# Reading a nanobody interface with CheX

The starting design is a 122-residue nanobody modelled against the chemotaxis protein CheX from Cohnella.

Target sequence: MTTQHIDPFLESASSILGMFQFAPQIGESTKQEKPLTGKEIITVIGVTGHLRGQVYTGMSTDDALRIVSGMMGGASVTEFDDMALSAISELANMICGNAAIHLSQTGVTLDISPPTVITGSGIGVMASKMNMTSVPIHMDGMDGLEICLALEV

Starting binder sequence: EVQLQASGGGLVQAGGSLRLSCAASGSENGRLTMAWYRQSPGKERELVAKSGTVRPYYADSVKGRFTISNDAAKNTVDLQMNSLKPEDTAVYYCNALVLAVGFFGSDNWDVWGQGTQVTVSS

Backbone model:
């Protein structure tokens, strides 16, 4: 069910991060009641159509800065400012947009919302009446990116 | 430009097997996700199998009978078709979905190979 539908998002994230010269490694899928624990930078994209729910990406501030640096060709990025916010927002949009294209090939048509970026510490994510599947994507020197798909039951 | 060369079609008796192969060549400025589609007379082209790093996708009608595999050293994707049925008769197309990332986003587009006829006789 939900695990089957997360695959295009994981493939998309892996492809995009690889093209920015990271070495992504997809970790184990888990059914999570408390996904994104310890993540300080969280993106949220709404999903409608054949599937209904949200897609989250989560990362620590340090990892977000390293990811933005890679997207900018290795430029030094030391603060999570408006430029870093915009880059992480675009990353989420690219991951979900590309995943939606892959899903459409299988007959699953989705619309996605613009991304919302949430920053903070101790952020808890709970989605009542949804099945949540979470998968970490690790990269050398980083805990990396957590992808969470929350779908209505 | 990415170009796809498909081969391996033909005529086979029901219950038989065929292996289709697709080789990708040309300059790539992106990442390829390769797939096999088919089109029967009077029907829309349909996805049969799609390769993937996480796991491959198969249409319900072919699960357990068809296997997609890729060989990165040869830059090929193959479709092993076992237990063939007359309903599998179609023109089979290799597809590559190209992903490119840029400064302000990404782009996706399809590249199609020439079709190869598979005919399964009763």
């Amino acid at each position: 069910m939900t695990t089957q539908h997360i695959d295009p998002f994981l493939e998309s994230a892996s492809s995009i991060l690889g093209m920015f010269q990271f070495a992504p490694q997809i970790g184990e899928s888990t059914k999570q009641e408390k996904p994104l624990t310890g993540k300080e930078i969280i993106t949220v994209i709404g999903v409608t159509g054949h599937l209904r729910g949200q897609v989250y990406t989560g990362m620590s501030t340090d990892d977000a800065l390293r990811i933005v640096s890679g997207m900018m060709g290795g430029a030094s990025v030391t603060e999570f400012d408006d430029m870093a916010l915009s880059a992480i927002s675009e990353l989420a949009n690219m991951i979900c947009g590309n995943a939606a294209i892959h899903l459409s090939q299988t007959g699953v048509t989705l619309d996605i919302s613009p991304p919302t970026v949430i920053t903070g510490s101790g952020i808890g994510v709970m989605a009542s009446k949804m099945n949540m599947t979470s998968v970490p994507i690790h990269m050398d020197g980083m805990d990396g990116l957590e992808i969470c798909l929350a779908l209505e039951v | 430009e990415v170009q796809l060369q498909a081969s391996g079609g033909g005529l086979v008796q029901a219950g038989g097997s065929l292996r289709l192969s697709c080789a990708a060549s040309g300059s790539e400025n992106g990442r390829l996700t390769m797939a096999w589609y088919r089109q029967s007379p009077g029907k829309e082209r349909e996805l049969v199998a799609k390769s993937g790093t996480v796991r491959p996708y198969y249409a319900d009608s072919v699960k357990g009978r068809f296997t997609i595999s890729n060989d990165a050293a040869k830059n090929t994707v193959d479709l092993q078709m076992n237990s063939l049925k007359p309903e599998d008769t179609a023109v089979y197309y290799c597809n590559a979905l190209v992903l490119a990332v840029g400064f302000f986003g990404s782009d996706n587009w399809d590249v199609w190979g020439q079709g190869t006829q598979v005919t399964v006789s009763s």

Numbering runs sequentially along each chain, without antibody conventions. The binder sits against a mostly helical surface. Its CDR1 loop touches target Ser15, Met19 and His102, while CDR2 stretches from target Asp7 and Glu11 to Thr106. CDR3 covers a largely hydrophobic area including target Ile16, Phe20, Met94 and Ile101, and framework residues meet target Gln105.

All structures and binding changes here are computed predictions, not observations. Each variant is compared with the baseline, the best design so far.

## Arg55Asn

Binder Arg55, in CDR2, forms a salt bridge with target Asp7. The predicted verdict on Arg55Asn is a greatly impaired binder. No reliable pose emerges, plausibly because short, neutral asparagine cannot supply the charge pairing.

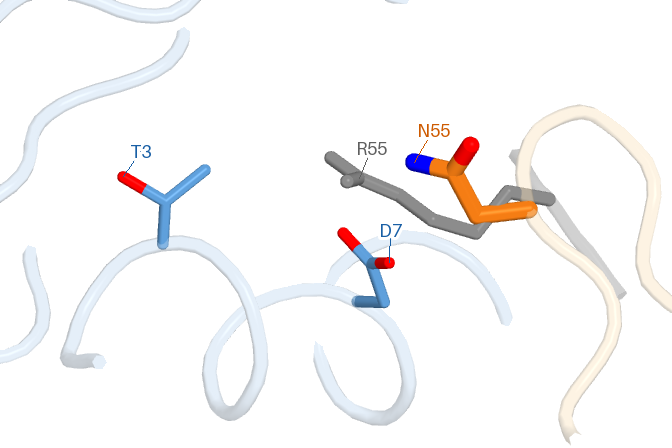
Arg55Asn is overlaid on the earlier pose, with the old side chain gray, the new one orange, and target Thr3 and Asp7 blue. Throughout, dashed lines are the polar contacts of just the one model drawn; the description keeps to bonds found in a majority of the models.

## Tyr57Asn and Phe104Gln

Binder Tyr57 (CDR2) rests against target Thr106, and Phe104 (CDR3) grazes target Glu90. Following both replacements, predicted binding is far worse than the baseline's. The model cannot place this variant confidently. Two aromatic rings disappear together, so neither loss can be singled out.

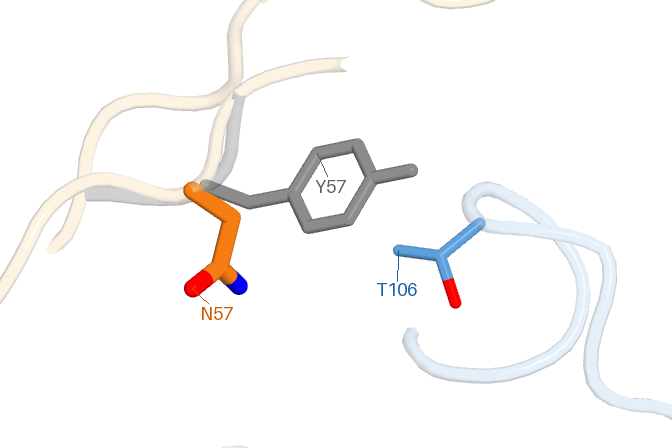
Tyr57Asn is overlaid on the earlier pose near target Thr106.

## Arg31His

Binder Arg31, in CDR1, lies against target Ser15 and Met19. With histidine here, affinity is expected to increase. The compact ring keeps both contacts and adds a hydrogen bond to Ser15, which probably outweighs binder Val54 losing touch with target Leu10. His31 joins the baseline.

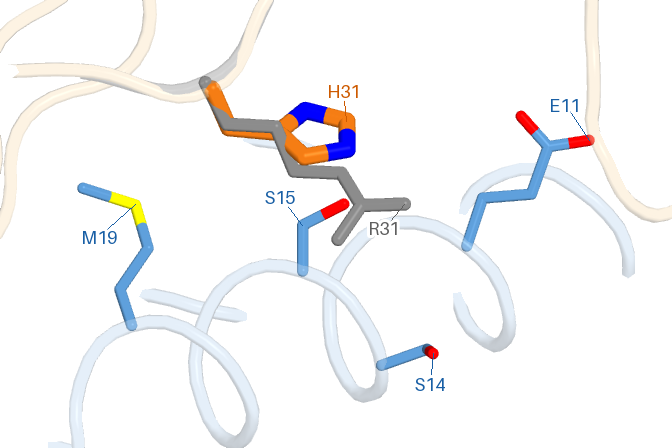
Arg31His is shown with target Glu11, Ser14, Ser15 and Met19.

## Ser106Ala

Binder Ser106, in CDR3, touches target Met94. Ser106Ala has an essentially neutral influence on predicted binding. Alanine makes the same contact, suggesting that the hydroxyl contributes little. The baseline keeps serine.

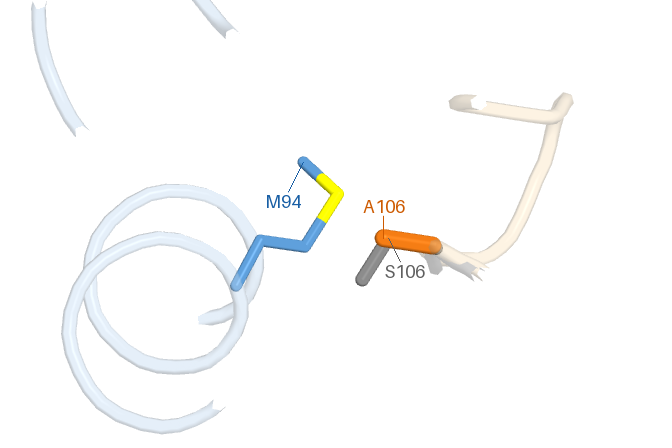
Ser106Ala is shown beside target Met94.

## Tyr57Lys

This replacement alone removes the binder ring that rests on target Thr106. The variant performs far worse than the baseline in the model. It finds no dependable pose, perhaps because flexible, charged lysine is a poor substitute for a flat packing surface.

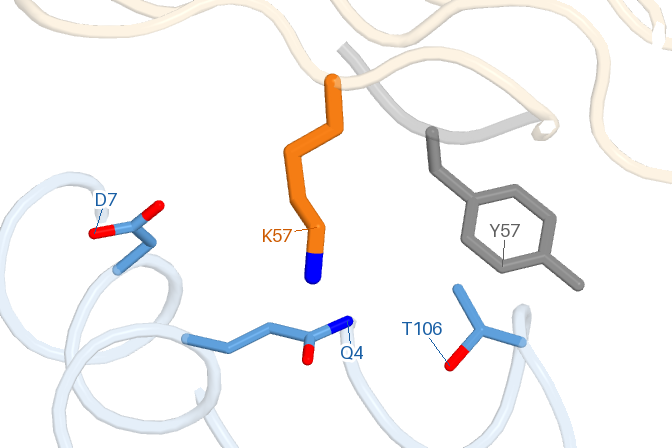
Tyr57Lys is shown with target Gln4, Asp7 and Thr106.

## Thr53Glu

In the current baseline, binder Thr53 (CDR2) only brushes target Glu11. The Thr53Glu variant's predicted binding is stronger. Glutamate packs against target Glu11 and Ile26, hydrogen-bonds to Ser14, and makes a backbone hydrogen bond to Glu11. Its longer reach apparently compensates for bringing two acidic residues together. Glu53 is carried forward.

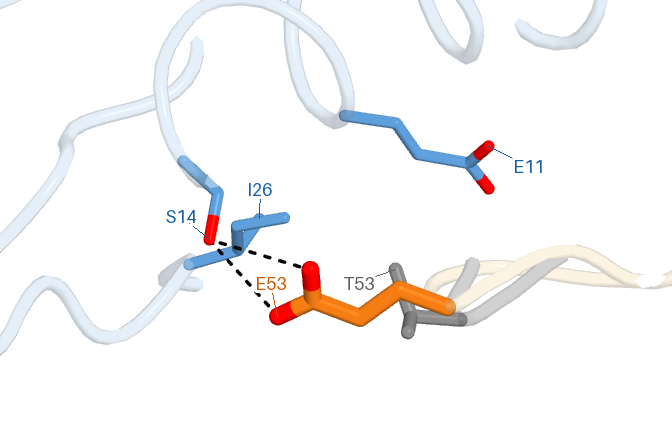
Thr53Glu is shown with target Glu11, Ser14 and Ile26.

## Val54Ile and Gly105Ala

Binder Val54 (CDR2) contacts target Asp7, Leu10 and Glu11, while Gly105 (CDR3) skims target Glu90 and Met94. The computed verdict is an equivalent binder. Ile54 reaches target Ile26, but binder Glu53 loses that contact and Arg55 loses its packing on Asp7. Ala105 remains peripheral. Contacts seem merely redistributed, and neither replacement is kept.

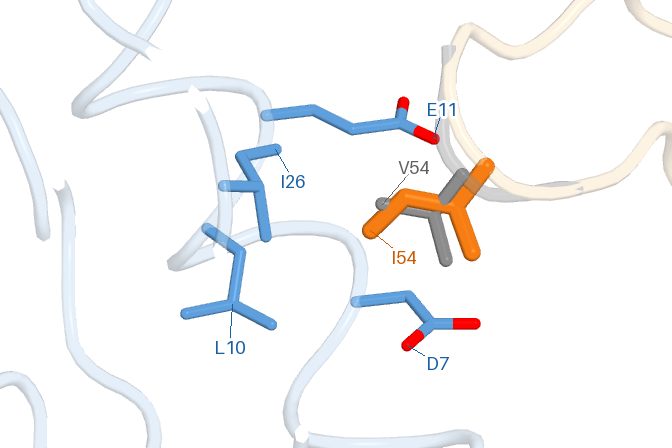
Val54Ile is shown with target Asp7, Leu10, Glu11 and Ile26.

## Arg55Leu

Here leucine replaces the binder's salt-bridge partner for target Asp7. The target is then predicted to be bound far more weakly. As with asparagine, no trustworthy pose results. That both polar and hydrophobic substitutes fail points to arginine's charge and reach.

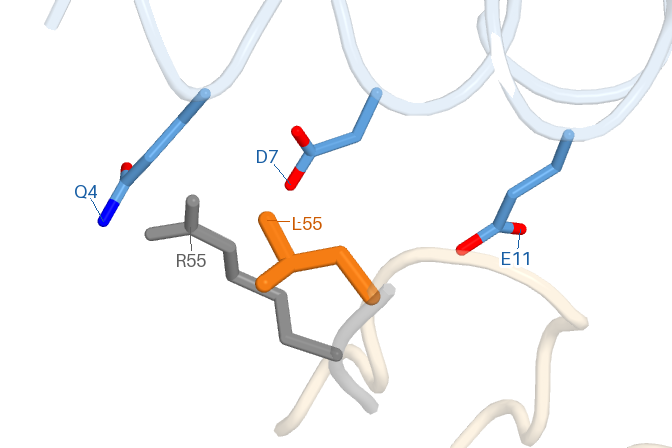
Arg55Leu is overlaid on the earlier pose near target Gln4, Asp7 and Glu11.

## Gly52Leu and Glu53Thr

In CDR2, binder Gly52 scarcely meets target Glu11, while Glu53 engages Glu11, Ser14 and Ile26. With both replaced, modelled affinity decreases. Leu52 and Thr53 contact Glu11, but position 53 loses Ser14 and Ile26. Binder Lys50 also drops its hydrogen bond to the backbone of target His102, although binder Asp110 gains one to target Gln105. Undoing the earlier gain at 53 probably contributes, but leucine may too.

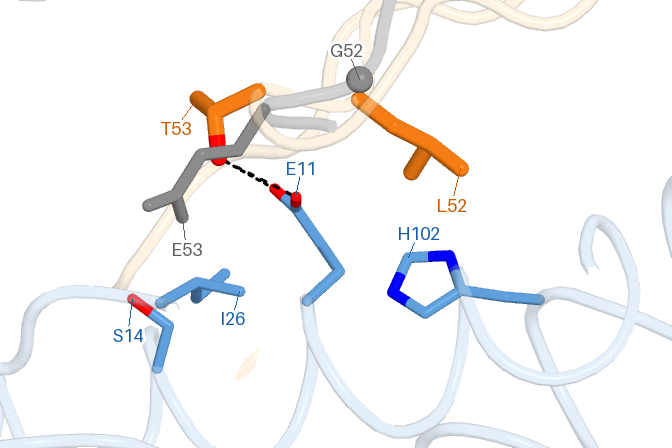
Gly52Leu and Glu53Thr are shown with target Glu11, Ser14, Ile26 and His102.

## Leu99Phe

Binder Leu99, in CDR3, sits against target Met19 and Asn98. Leu99Phe disfavors predicted binding. The ring gains target Ile16, but binder Val101 loses it, and binder His31 loses its hydrogen bond to target Ser15. The extra bulk seems to disturb well-placed neighbors.

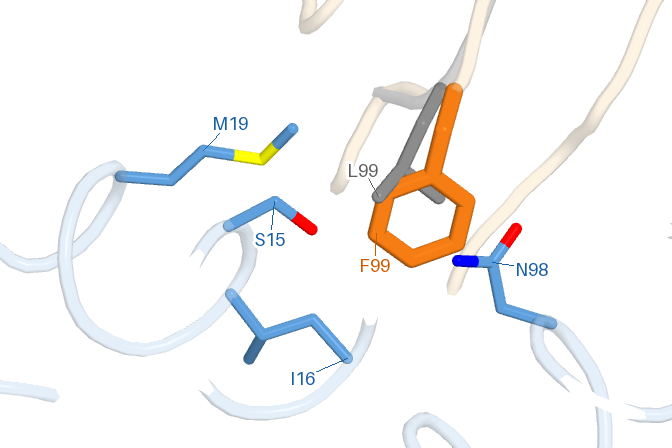
Leu99Phe is shown with target Ser15, Ile16, Met19 and Asn98.

## Gly30Val and Gly102Ser

Binder Gly30 (CDR1) and Gly102 (CDR3) lightly touch target Met19 and Phe20, respectively. This variant is predicted to perform better than the baseline. Val30 still only grazes Met19, and Ser102 skims Phe20 and target Met94, so contacts hardly explain the gain. Replacing glycine might stiffen the loops. Both replacements enter the baseline, their separate contributions unknown.

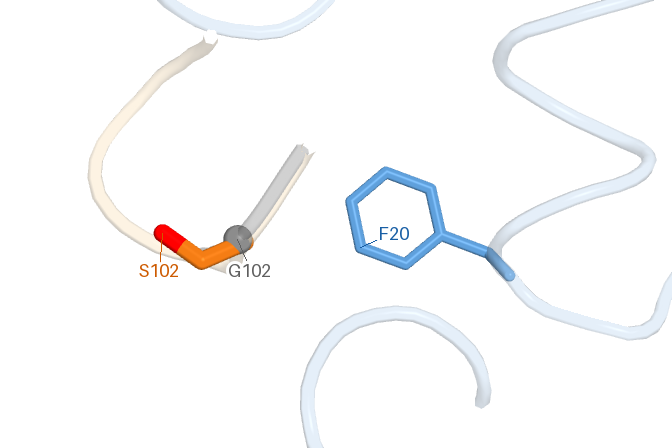
Gly102Ser is shown beside target Phe20.

## Gly52Lys

Binder Gly52 has only marginal contact with target Glu11. With lysine there, computed binding is weaker than the baseline's. Lysine packs against Glu11 without forming a salt bridge. Together with the Leu52 variant, this suggests that the loop accommodates large side chains poorly here.

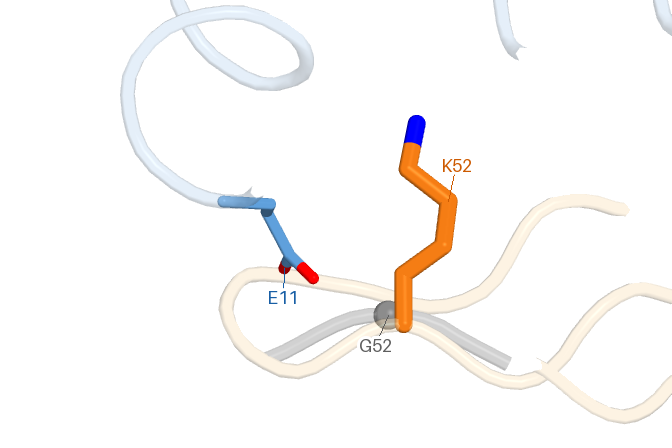
Gly52Lys is shown beside target Glu11.

## Tyr57Phe

This replacement removes just the hydroxyl from the binder ring touching target Thr106. The predicted verdict is an equivalent binder. Phenylalanine preserves the contact, so, given the asparagine and lysine variants, the ring appears to be what matters. Tyrosine stays.

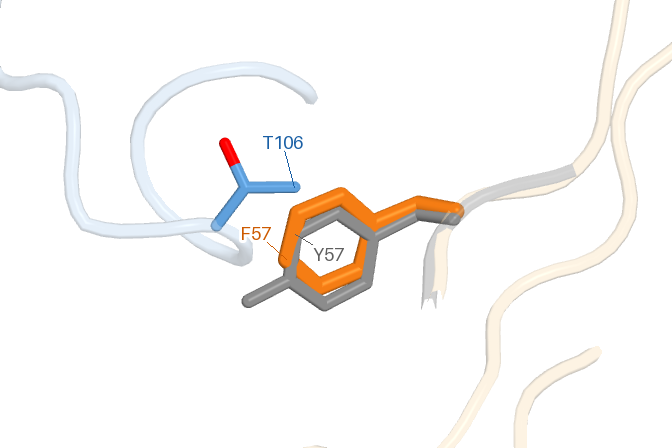
Tyr57Phe is shown beside target Thr106.

## Leu97Thr and Ser102Phe

In CDR3, binder Leu97 lies against target Ile101 and His102, while binder Ser102 brushes target Phe20 and Met94. Following these replacements, predicted binding is far worse. The pose becomes uncertain. Lost hydrophobic packing at 97, crowding at 102, or both could be responsible.

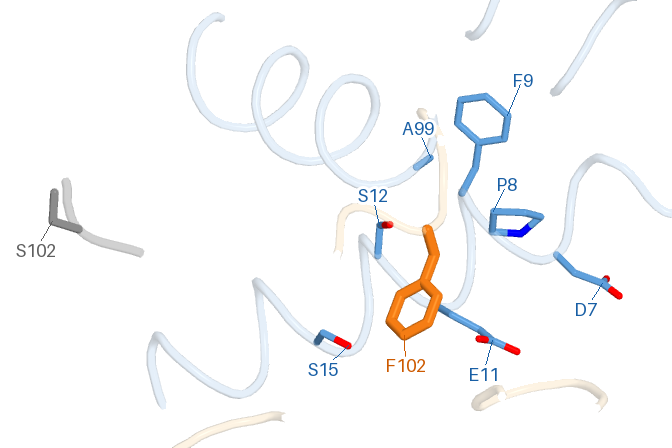
Ser102Phe is overlaid on the earlier pose, with target residues including Phe9, Glu11, Ser12 and Ser15.

## Phe103Gln

Binder Phe103, in CDR3, spans target Met71, Met72, Met83 and Ala87. With glutamine here, affinity is expected to stay about level. Only the Met71 and Met72 contacts remain, suggesting that full coverage of this patch adds little. The baseline is unchanged.

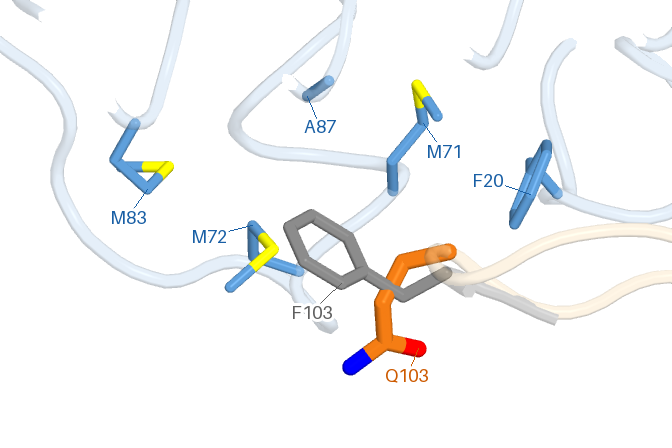
Phe103Gln is shown with target Phe20, Met71, Met72, Met83 and Ala87.

## Val101Phe

Binder Val101, in CDR3, nestles among target Ile16, Met19, Phe20 and Met94. Val101Phe strongly disfavors binding in the model. The ring loses Ile16, and binder Phe103 leaves target Met71 and Ala87, although binder Val54 regains target Leu10. Phenylalanine is probably too large to settle where valine fits.

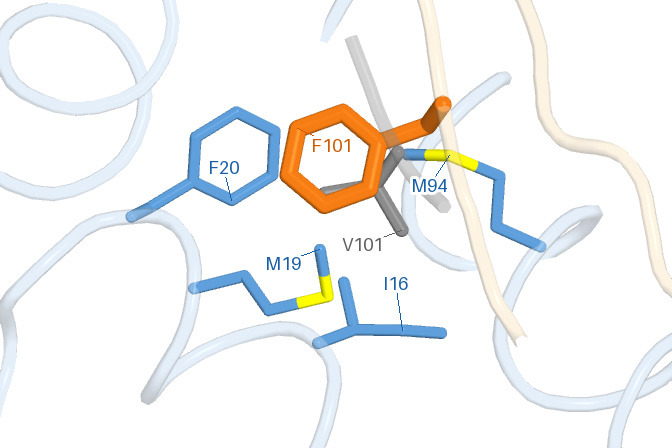
Val101Phe is shown with target Ile16, Met19, Phe20 and Met94.

## Lys50His

Binder Lys50, in CDR2, hydrogen-bonds to target Gln105 and His102, including the latter's backbone. The histidine variant is predicted to perform far worse than the baseline. It only skims target Gln105 and Thr106, and binder Glu53 stops packing against target Glu11. Histidine likely lacks the reach to maintain lysine's hydrogen bonds.

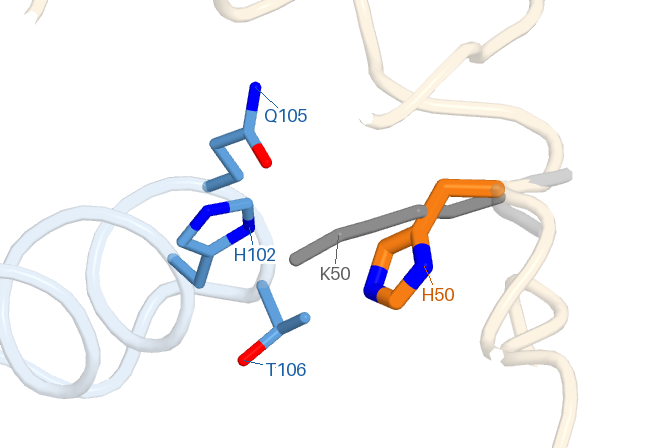
Lys50His is shown with target His102, Gln105 and Thr106.

## Phe103Met

Methionine replaces the binder ring that covers target Met71, Met72, Met83 and Ala87. Predicted binding is on par with the baseline's. Only the Met72 contact survives, again implying a tolerant position. Phenylalanine is retained.

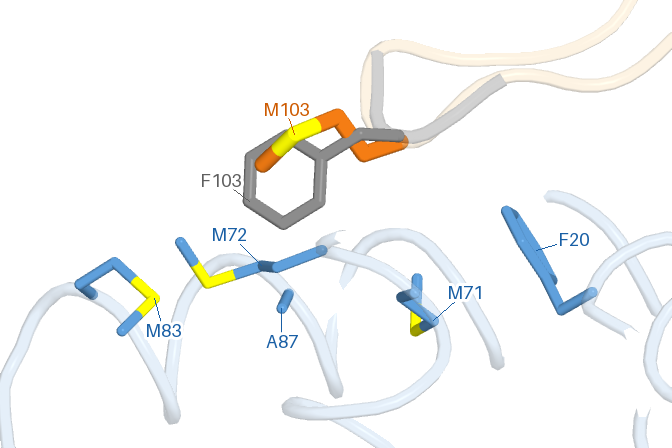
Phe103Met is shown with target Phe20, Met71, Met72, Met83 and Ala87.

## What CheX wants from a binder

The best design carries Gly30Val, Arg31His, Thr53Glu and Gly102Ser. It has a confidently modelled interface and is predicted to bind far better than the start.

Final binder sequence: EVQLQASGGGLVQAGGSLRLSCAASGSENVHLTMAWYRQSPGKERELVAKSGEVRPYYADSVKGRFTISNDAAKNTVDLQMNSLKPEDTAVYYCNALVLAVSFFGSDNWDVWGQGTQVTVSS

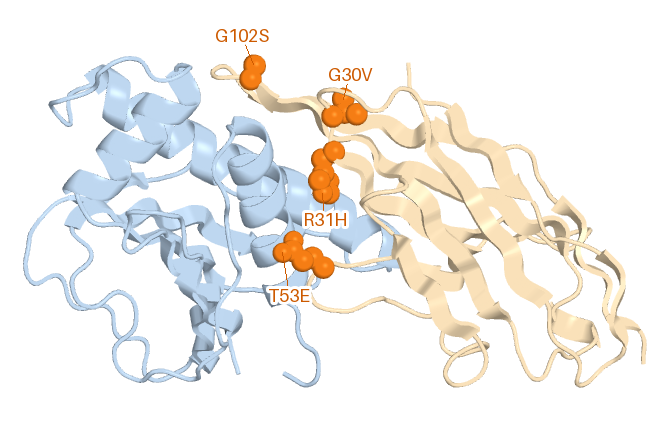
The final complex shows the target in pale blue, the binder in pale orange, and side chains differing from the start as orange spheres.

The predictions favor two long, basic binder residues as anchors: Arg55 for target Asp7, and Lys50 for target His102 and Gln105. They also favor an aromatic ring at binder 57 against target Thr106, and hydrogen bonds from binder His31 and Glu53 to target Ser15 and Ser14, respectively.

Around target Met19, they prefer the binder's modest aliphatic side chains, Leu99 and Val101. Binder Val30 and Ser102 are supported only as a pair, and Leu97 seems worth keeping, though it was never changed alone. Binder positions 103 and 106 tolerate the replacements tried.

The predictions argue against shortening the basic anchors, removing the ring at 57, putting a large side chain at 52, or fitting phenylalanine into 99 or 101.